# Shaping an antibody Fv against a Pseudoscardovia acylphosphatase

The target is an acylphosphatase from Pseudoscardovia, possibly a single domain of it: MDRIRRGYRGAASRETAPAEQTDCTEPSAEQTDPQTYGDGVVRKHIVVTGLVQGVGFRYETLRRARRIGVVGWVRNCMDGSVELEVQGEPLRVASMIEWLWQGPEWSRVDDVTVESIPPLGRLEAESTFIVTR

The starting Fv: VH: DVQLQESGPSLVKPSQTLSLTCSVTGDLDTGSPWSWIRKFPGNRLEYMGYVRVLEDPYYNPSLKSRISITRDTSKNQYYLDLNSVTTEDTATYYCANPRLDYWGQGTLVTVSA VL: DIVLTQSPATLSVTPGNSVSLSCRASQSVSSKLHWYQQKSHESPRLLIKYASLLMSGIPSRFSGSGSGTDFTLSINSVETEDFGMYFCQQDKELPYTFGGGTKLEIK

Structure prediction before any mutation:
Amino acid sequence: MDRIRRGYRGAASRETAPAEQTDCTEPSAEQTDPQTYGDGVVRKHIVVTGLVQGVGFRYETLRRARRIGVVGWVRNCMDGSVELEVQGEPLRVASMIEWLWQGPEWSRVDDVTVESIPPLGRLEAESTFIVTR
Amino acid sequence: DVQLQESGPSLVKPSQTLSLTCSVTGDLDTGSPWSWIRKFPGNRLEYMGYVRVLEDPYYNPSLKSRISITRDTSKNQYYLDLNSVTTEDTATYYCANPRLDYWGQGTLVTVSA
Amino acid sequence: DIVLTQSPATLSVTPGNSVSLSCRASQSVSSKLHWYQQKSHESPRLLIKYASLLMSGIPSRFSGSGSGTDFTLSINSVETEDFGMYFCQQDKELPYTFGGGTKLEIK
Repeated sequence: MDRIRRGYRGAASRETAPAEQTDCTEPSAEQTDPQTYGDGVVRKHIVVTGLVQGVGFRYETLRRARRIGVVGWVRNCMDGSVELEVQGEPLRVASMIEWLWQGPEWSRVDDVTVESIPPLGRLEAESTFIVTR
Repeated sequence: DVQLQESGPSLVKPSQTLSLTCSVTGDLDTGSPWSWIRKFPGNRLEYMGYVRVLEDPYYNPSLKSRISITRDTSKNQYYLDLNSVTTEDTATYYCANPRLDYWGQGTLVTVSA
Repeated sequence: DIVLTQSPATLSVTPGNSVSLSCRASQSVSSKLHWYQQKSHESPRLLIKYASLLMSGIPSRFSGSGSGTDFTLSINSVETEDFGMYFCQQDKELPYTFGGGTKLEIK
């Protein structure tokens, strides 16, 4: 099973971390065929640092992502950061990144690091935006 | 690096529309909503508003009936229009990113008969 | 609108001495209070974000403190390049607002 080729992690390795955090230093994705570009969507891997956990960040991210109309996931990392993957139309993804720099009311966003990654195909992409572990 | 450059006329007559352009160059991966800020003689700063991707702009209520902020995504340019100006609109005008940590150099606009 | 009141309006200092600049908000801005320096014919330069976070490239002689309504910018051992205008700015709620500024001048 080639689970390491996607940003998703199955529940098979879940017993190694606290329920609300994940060790984000482990590789979870691999470079695959870049020829999946061109469906009119982009996919970004994003890390948000600052006072961003325990302030409703993941839930407000989910609400904003669904309102904008992008798919992907968000999770807390053990180093205190919030990690995301976001896929959608380029301007919608840009709108999402704009919001991440602001964050919810009780947060303090210090940095948003963005990396382009190959989009997932229709059958592999999330059908909506989710909070994950 | 990101570079911001304001441009437009330095002199505008009362009752006309003040029109400025903010040109953005460099490596900015955020979709680039832009703020306009002005500094009056006497060092008072006023936040004027912003434009965002796919959302309505925000305008300071003090300017709401006179101000328009728009964008041209193909040119990476952002525009400020301020209608019906008076001498009290004489100021240095700046564009800036949403976090206000990158500012243009500013352009002085004088409103005078 | 949240009003930010800076004091003093002008502060004369001999290089080498230390100073503190005050900013007071008309209502709580939590920690969403930021400090800028502006020298003649230059754009504002962000010094401190969120009351106390020193920005990269800003000398360590600058520091900020406070939360809620009362905020202070401190400069230890003022240097000649520090003279100019200092503004506080809040982004707790729209419209964002600026203080009236403190002019830091020699002597």

The site spans helical residues around R64 and L91–Q102, the E105–S107 loop and the R108–D110 strand. Initially, VH lies against the helices and reaches V109, while VL meets E105 and R108. Binder residues are labelled VH or VL and numbered sequentially along each chain; unlabelled residues are the target's.

Every structure and outcome here is computed, with nothing measured in a lab. Each mutant is built from and compared with the best design so far, the incumbent.

## 1. CDR-H1 and CDR-H2

Problem: What does VH T30R+G31I+R52T+L54R do?

Solution: It is predicted to weaken binding. VH T30 lay against I97 and W101, and VH L54 against L91 and R92. Arginine may suit these partly hydrophobic surfaces poorly, but the mutant cannot be placed reliably.

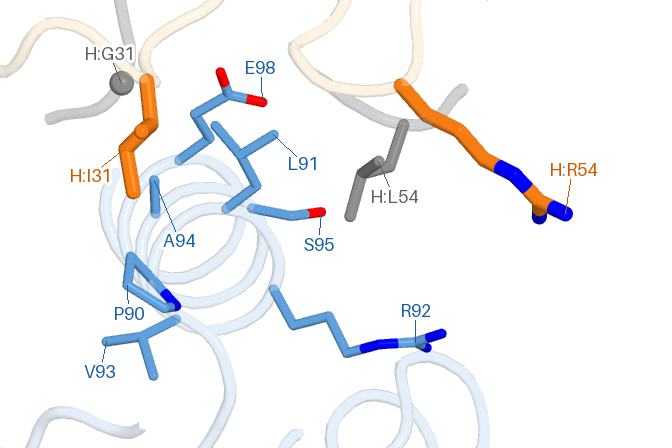
VH L54R+G31I near L91, R92 and E98, overlaid on the earlier pose, with old side chains gray, new ones orange and target residues blue. Throughout, dashed lines are the polar contacts of just the one model drawn; some don't hold up in repeat predictions, and the text doesn't count them.

## 2. CDR-L1

Problem: How does VL S30R fare?

Solution: It is predicted to bind better and becomes the incumbent. Serine made no lasting contact; the longer, positive arginine forms a salt bridge with E105 and rests against W106.

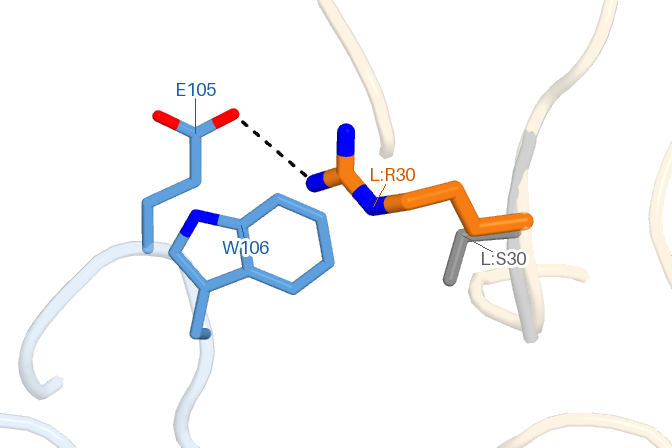
VL S30R beside E105 and W106, with the old binder overlaid on the new pose.

## 3. CDR-H1, CDR-H2 and CDR-L2

Problem: What follows from VH D29N+R52L+E55F with VL L53Y?

Solution: This is a far poorer predicted binder, with an uncertain pose. VH E55 paired with R64 and R67, and VH R52 hydrogen-bonded to Q102. Hydrophobic replacements can do neither, a plausible cause.

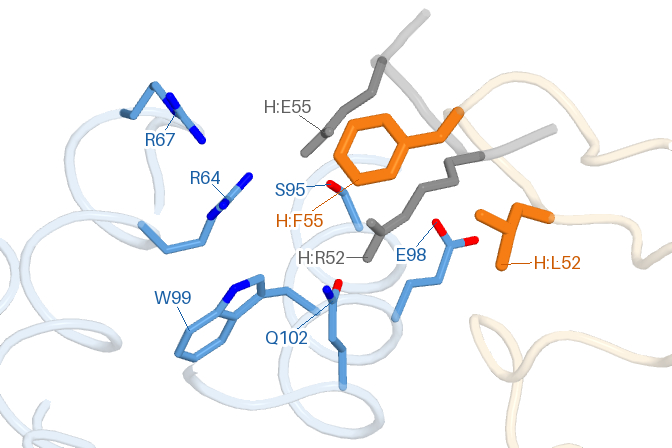
VH E55F+R52L near R64, R67 and Q102.

## 4. CDR-H3

Problem: What about VH P98Y?

Solution: It is predicted to be severely damaging. The proline had no stable contact and the mutant has no dependable pose, so contacts offer no explanation.

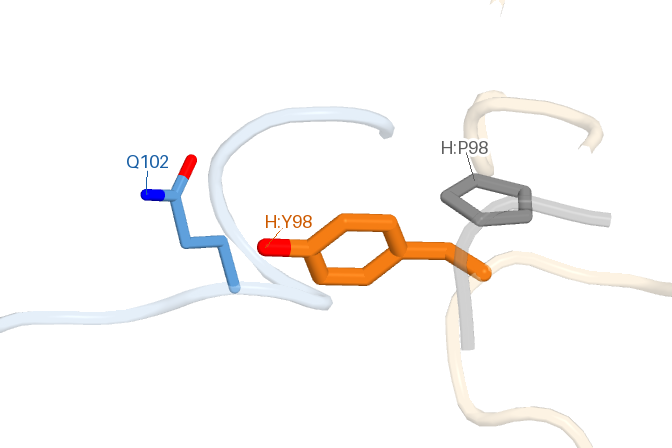
VH P98Y near Q102.

## 5. CDR-H1 and CDR-L2

Problem: How does VH P33Q with VL L53I compare?

Solution: Binding is predicted to weaken sharply, and placement becomes unreliable. VH P33 rested against E98, while VL L53 grazed R108 and D110. Losing proline's rigidity may matter, but either substitution could be responsible.

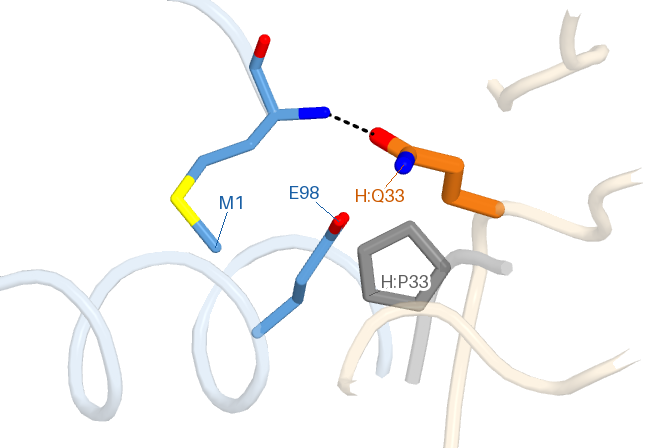
VH P33Q near M1 and E98.

## 6. CDR-H3, CDR-L1 and CDR-L2

Problem: What does VH P98Y+R99Q with VL S31D+Y50F do?

Solution: It is predicted to strengthen binding and is carried forward. VL D31 adds a salt bridge with R108, and VL F50 extends the ring's contact from R108 to V109 and D110. VH Y98 reaches Q102, while VH Q99 stays against W101. As the pose shifts, VH L54 gains S95 and VL R30 loses its E105 salt bridge. Having fared badly alone, VH Y98 apparently depends on its companions.

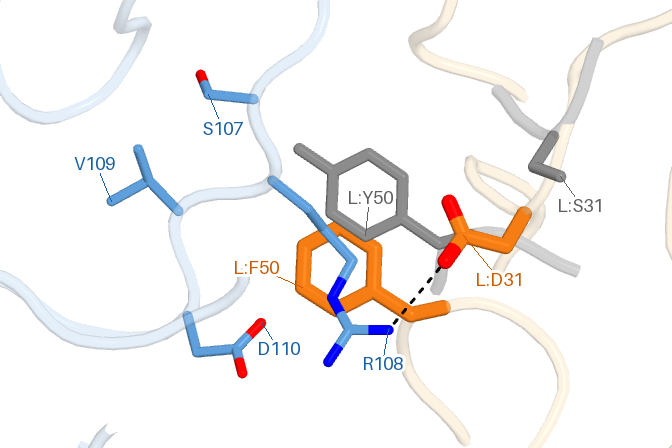
VL Y50F+S31D beside S107, R108, V109 and D110.

## 7. CDR-H1

Problem: What is the effect of VH T30L+S32N?

Solution: The mutant is predicted to bind far better and takes over. VH L30 only brushes A94, and VH N32 skims E98 as serine did. Elsewhere, VH Y98 gains W101, VH Y50 hydrogen-bonds to Q102, and VL K32 to the S107 backbone. The pair may therefore work indirectly, by reseating the Fv.

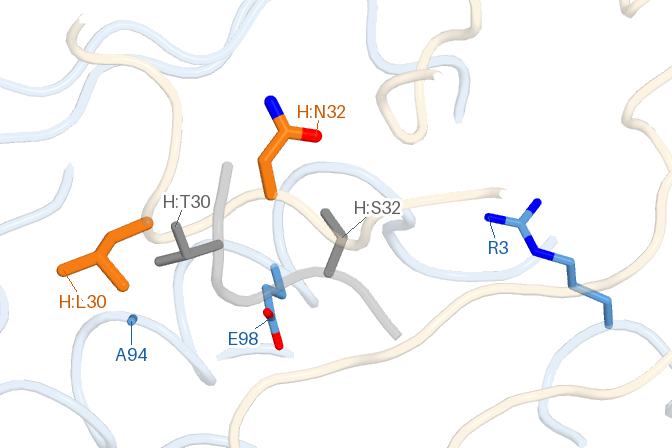
VH T30L+S32N near A94 and E98.

## 8. CDR-L3

Problem: How does VL E93S fare?

Solution: It is predicted to be tolerated, with essentially no change, and the incumbent stays. Neither side chain holds a target contact, so the charge seems dispensable.

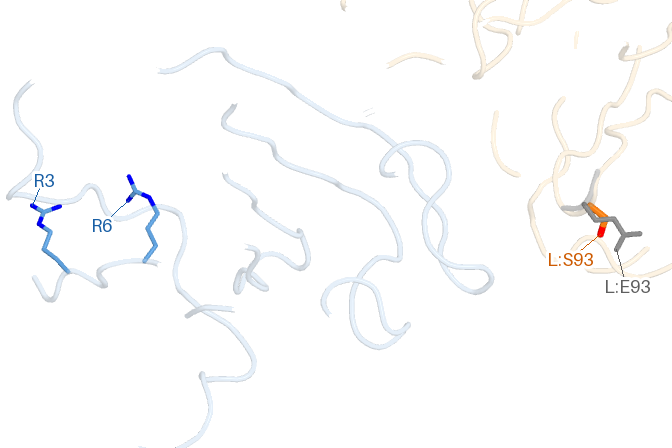
VL E93S with R3 and R6.

## 9. CDR-H1

Problem: What follows from VH G31L?

Solution: Predicted binding is much worse. Glycine lay lightly against A94, I97, E98 and W101; leucine brushes only the first two, and the VH Y50 bond to Q102 disappears. Added bulk probably prevents a close approach to the helix.

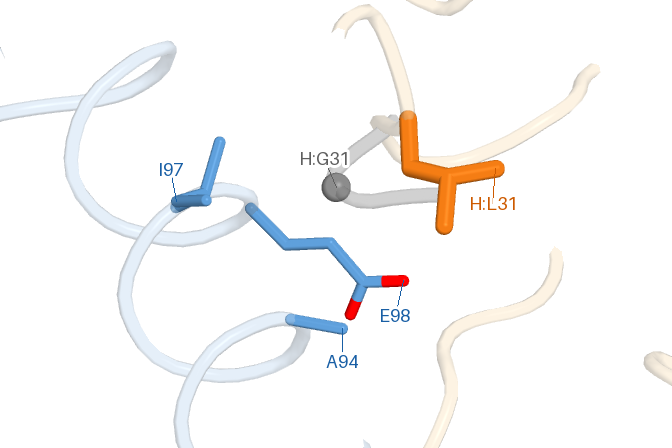
VH G31L near A94, I97 and E98.

## 10. CDR-H3 and CDR-L2

Problem: What about VH Y98N with VL F50Y?

Solution: This is a poorer predicted binder. The small asparagine gives up W101 and Q102. VL Y50 retains the strand contacts and adds a hydrogen bond to the V109 backbone, but the bonds from VH Y50 to Q102 and VL K32 to S107 vanish. Lost aromatic packing may outweigh the gain.

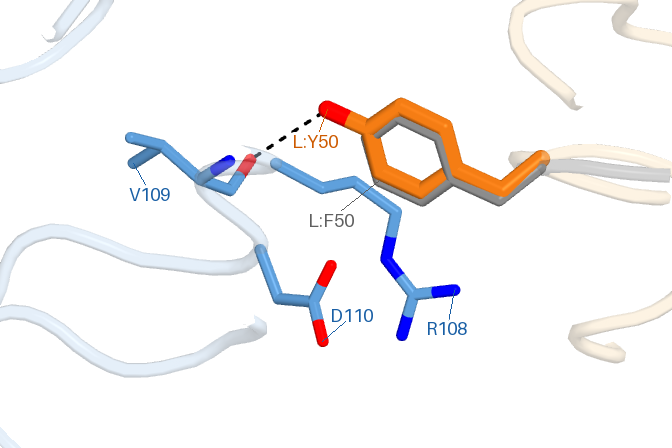
VL F50Y beside R108, V109 and D110.

## 11. CDR-H3 and CDR-L1

Problem: How does VH Y98F with VL R30I compare?

Solution: It is predicted to weaken binding. VH F98 still covers W101 and Q102, whereas VL I30 forfeits arginine's hydrogen bond to the E105 backbone and hardly reaches W106. That points toward the VL substitution, though the missing tyrosine hydroxyl could contribute.

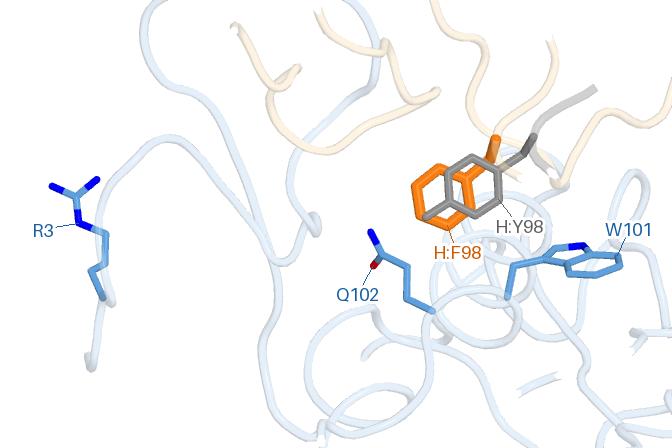
VH Y98F beside W101 and Q102.

## 12. CDR-H2 and the VL loops

Problem: What does VH L54M with VL D31L+F50G+D91Q do?

Solution: It is predicted to be highly damaging, leaving no trustworthy pose. The mutant removes both the acid paired with R108 and the ring covering R108–D110, and alters the leucine against L91, R92 and S95. Their separate costs are unknown.

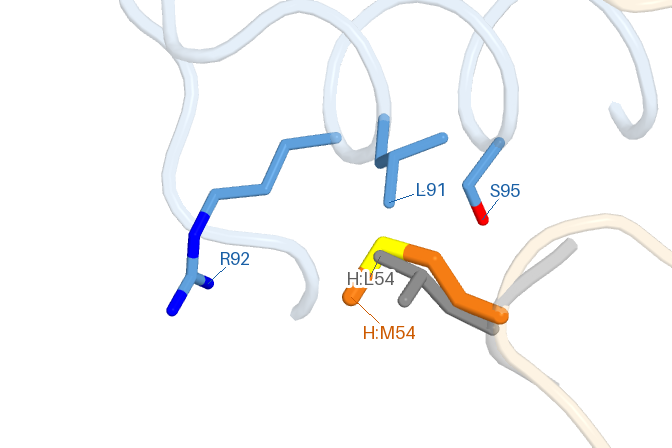
VH L54M near L91, R92 and S95.

## 13. CDR-L2

Problem: What is the effect of VL F50L+L53I?

Solution: The pair is predicted to bind far worse, with its position unresolved. Leucine may cover R108–D110 less well than a flat ring. However, VL L53I also appears in mutant 5 and could share the blame.

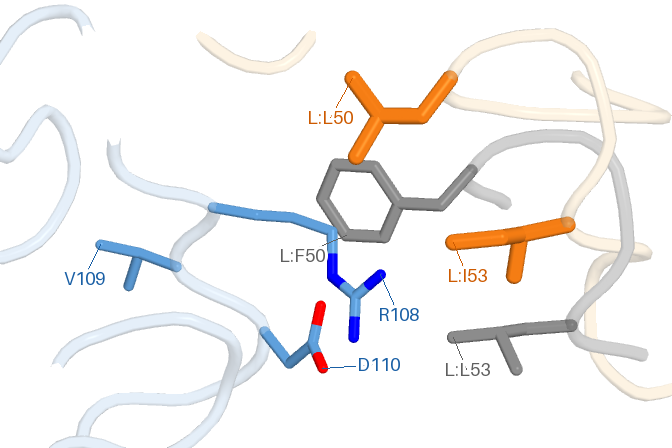
VL F50L+L53I near R108, V109 and D110.

## 14. CDR-H3

Problem: What about VH D101E?

Solution: Predicted binding is about the same, so the incumbent remains. Neither acid engages the target. VL K49 gains a hydrogen bond to the D110 backbone without evident benefit.

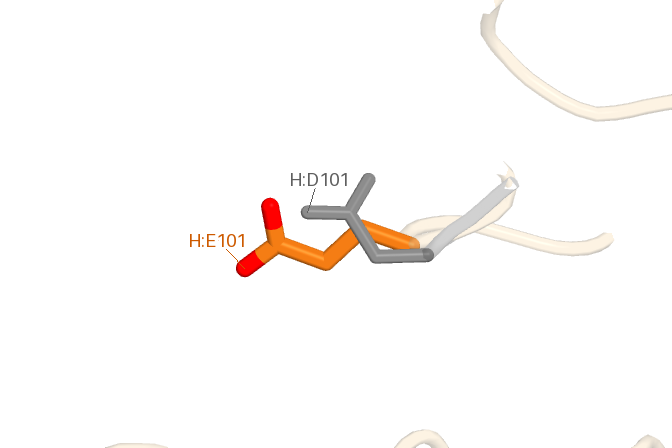
VH D101E, with no target residue close enough to draw.

## 15. CDR-H1 and CDR-L3

Problem: How does VH L28S+D29F with VL D91S+E93S fare?

Solution: It is predicted to be advantageous and becomes the incumbent. None of these positions keeps a target contact, before or after. VL K49 bonds to the D110 backbone, and VH V53 loses its packing against E98. Contacts leave the gain unexplained; shedding three acids or reshaping the loops might help.

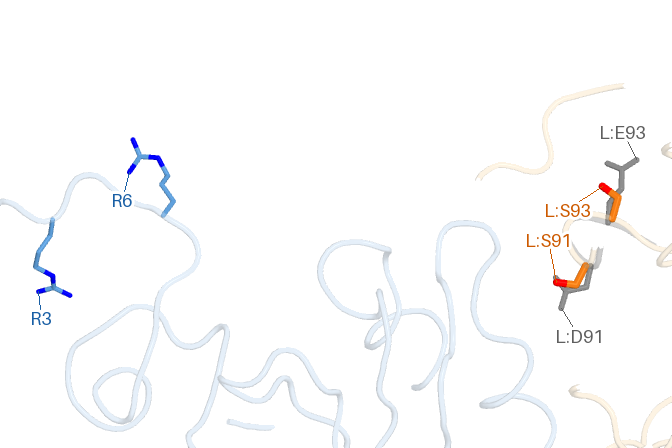
VL D91S+E93S with R3 and R6.

## 16. CDR-H2

Problem: What follows from VH L54T?

Solution: This is a much poorer predicted binder, lacking a reliable pose. Leucine spanned L91, R92 and S95; threonine is probably too short and polar to replace it.

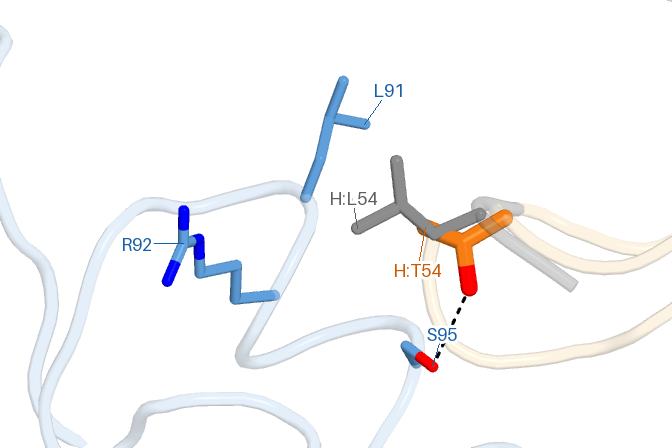
VH L54T near L91, R92 and S95.

## The resulting design

Mutant 15 is the best overall, a far better predicted binder than the start. It carries VH L28S+D29F+T30L+S32N+P98Y+R99Q and VL S30R+S31D+Y50F+D91S+E93S.

Its sequence: VH: DVQLQESGPSLVKPSQTLSLTCSVTGDSFLGNPWSWIRKFPGNRLEYMGYVRVLEDPYYNPSLKSRISITRDTSKNQYYLDLNSVTTEDTATYYCANYQLDYWGQGTLVTVSA VL: DIVLTQSPATLSVTPGNSVSLSCRASQSVRDKLHWYQQKSHESPRLLIKFASLLMSGIPSRFSGSGSGTDFTLSINSVETEDFGMYFCQQSKSLPYTFGGGTKLEIK

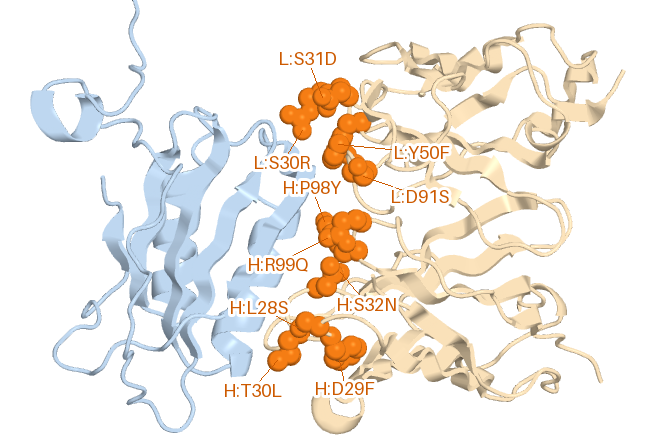
The final complex, target pale blue and binder pale orange, with side chains that differ from the start as orange spheres.

## What this target wants

Along the helices, the predictions favor hydrophobic VH V53 and L54 against L91, a glycine at VH 31 for close approach, and an aromatic VH Y98 over W101 and Q102, provided its companion substitutions are present. VH L30+N32 help as a pair. In the final model, acidic VH E55 meets R64 and R67, basic VH R71 meets E98, and VH Y50 hydrogen-bonds to Q102.

Along the loop and strand, they favor a long, basic VL R30 by E105 and W106, an acidic VL D31 opposite R108, and an aromatic VL F50 across R108–D110. VL K32 and K49 add backbone hydrogen bonds.

They most clearly disfavor leucine at VH 31, threonine at VH 54, and VH P98Y alone in the early design. Replacing VH P33 or E55, or removing the ring at VL 50, also looks risky, though that evidence comes only from combined substitutions.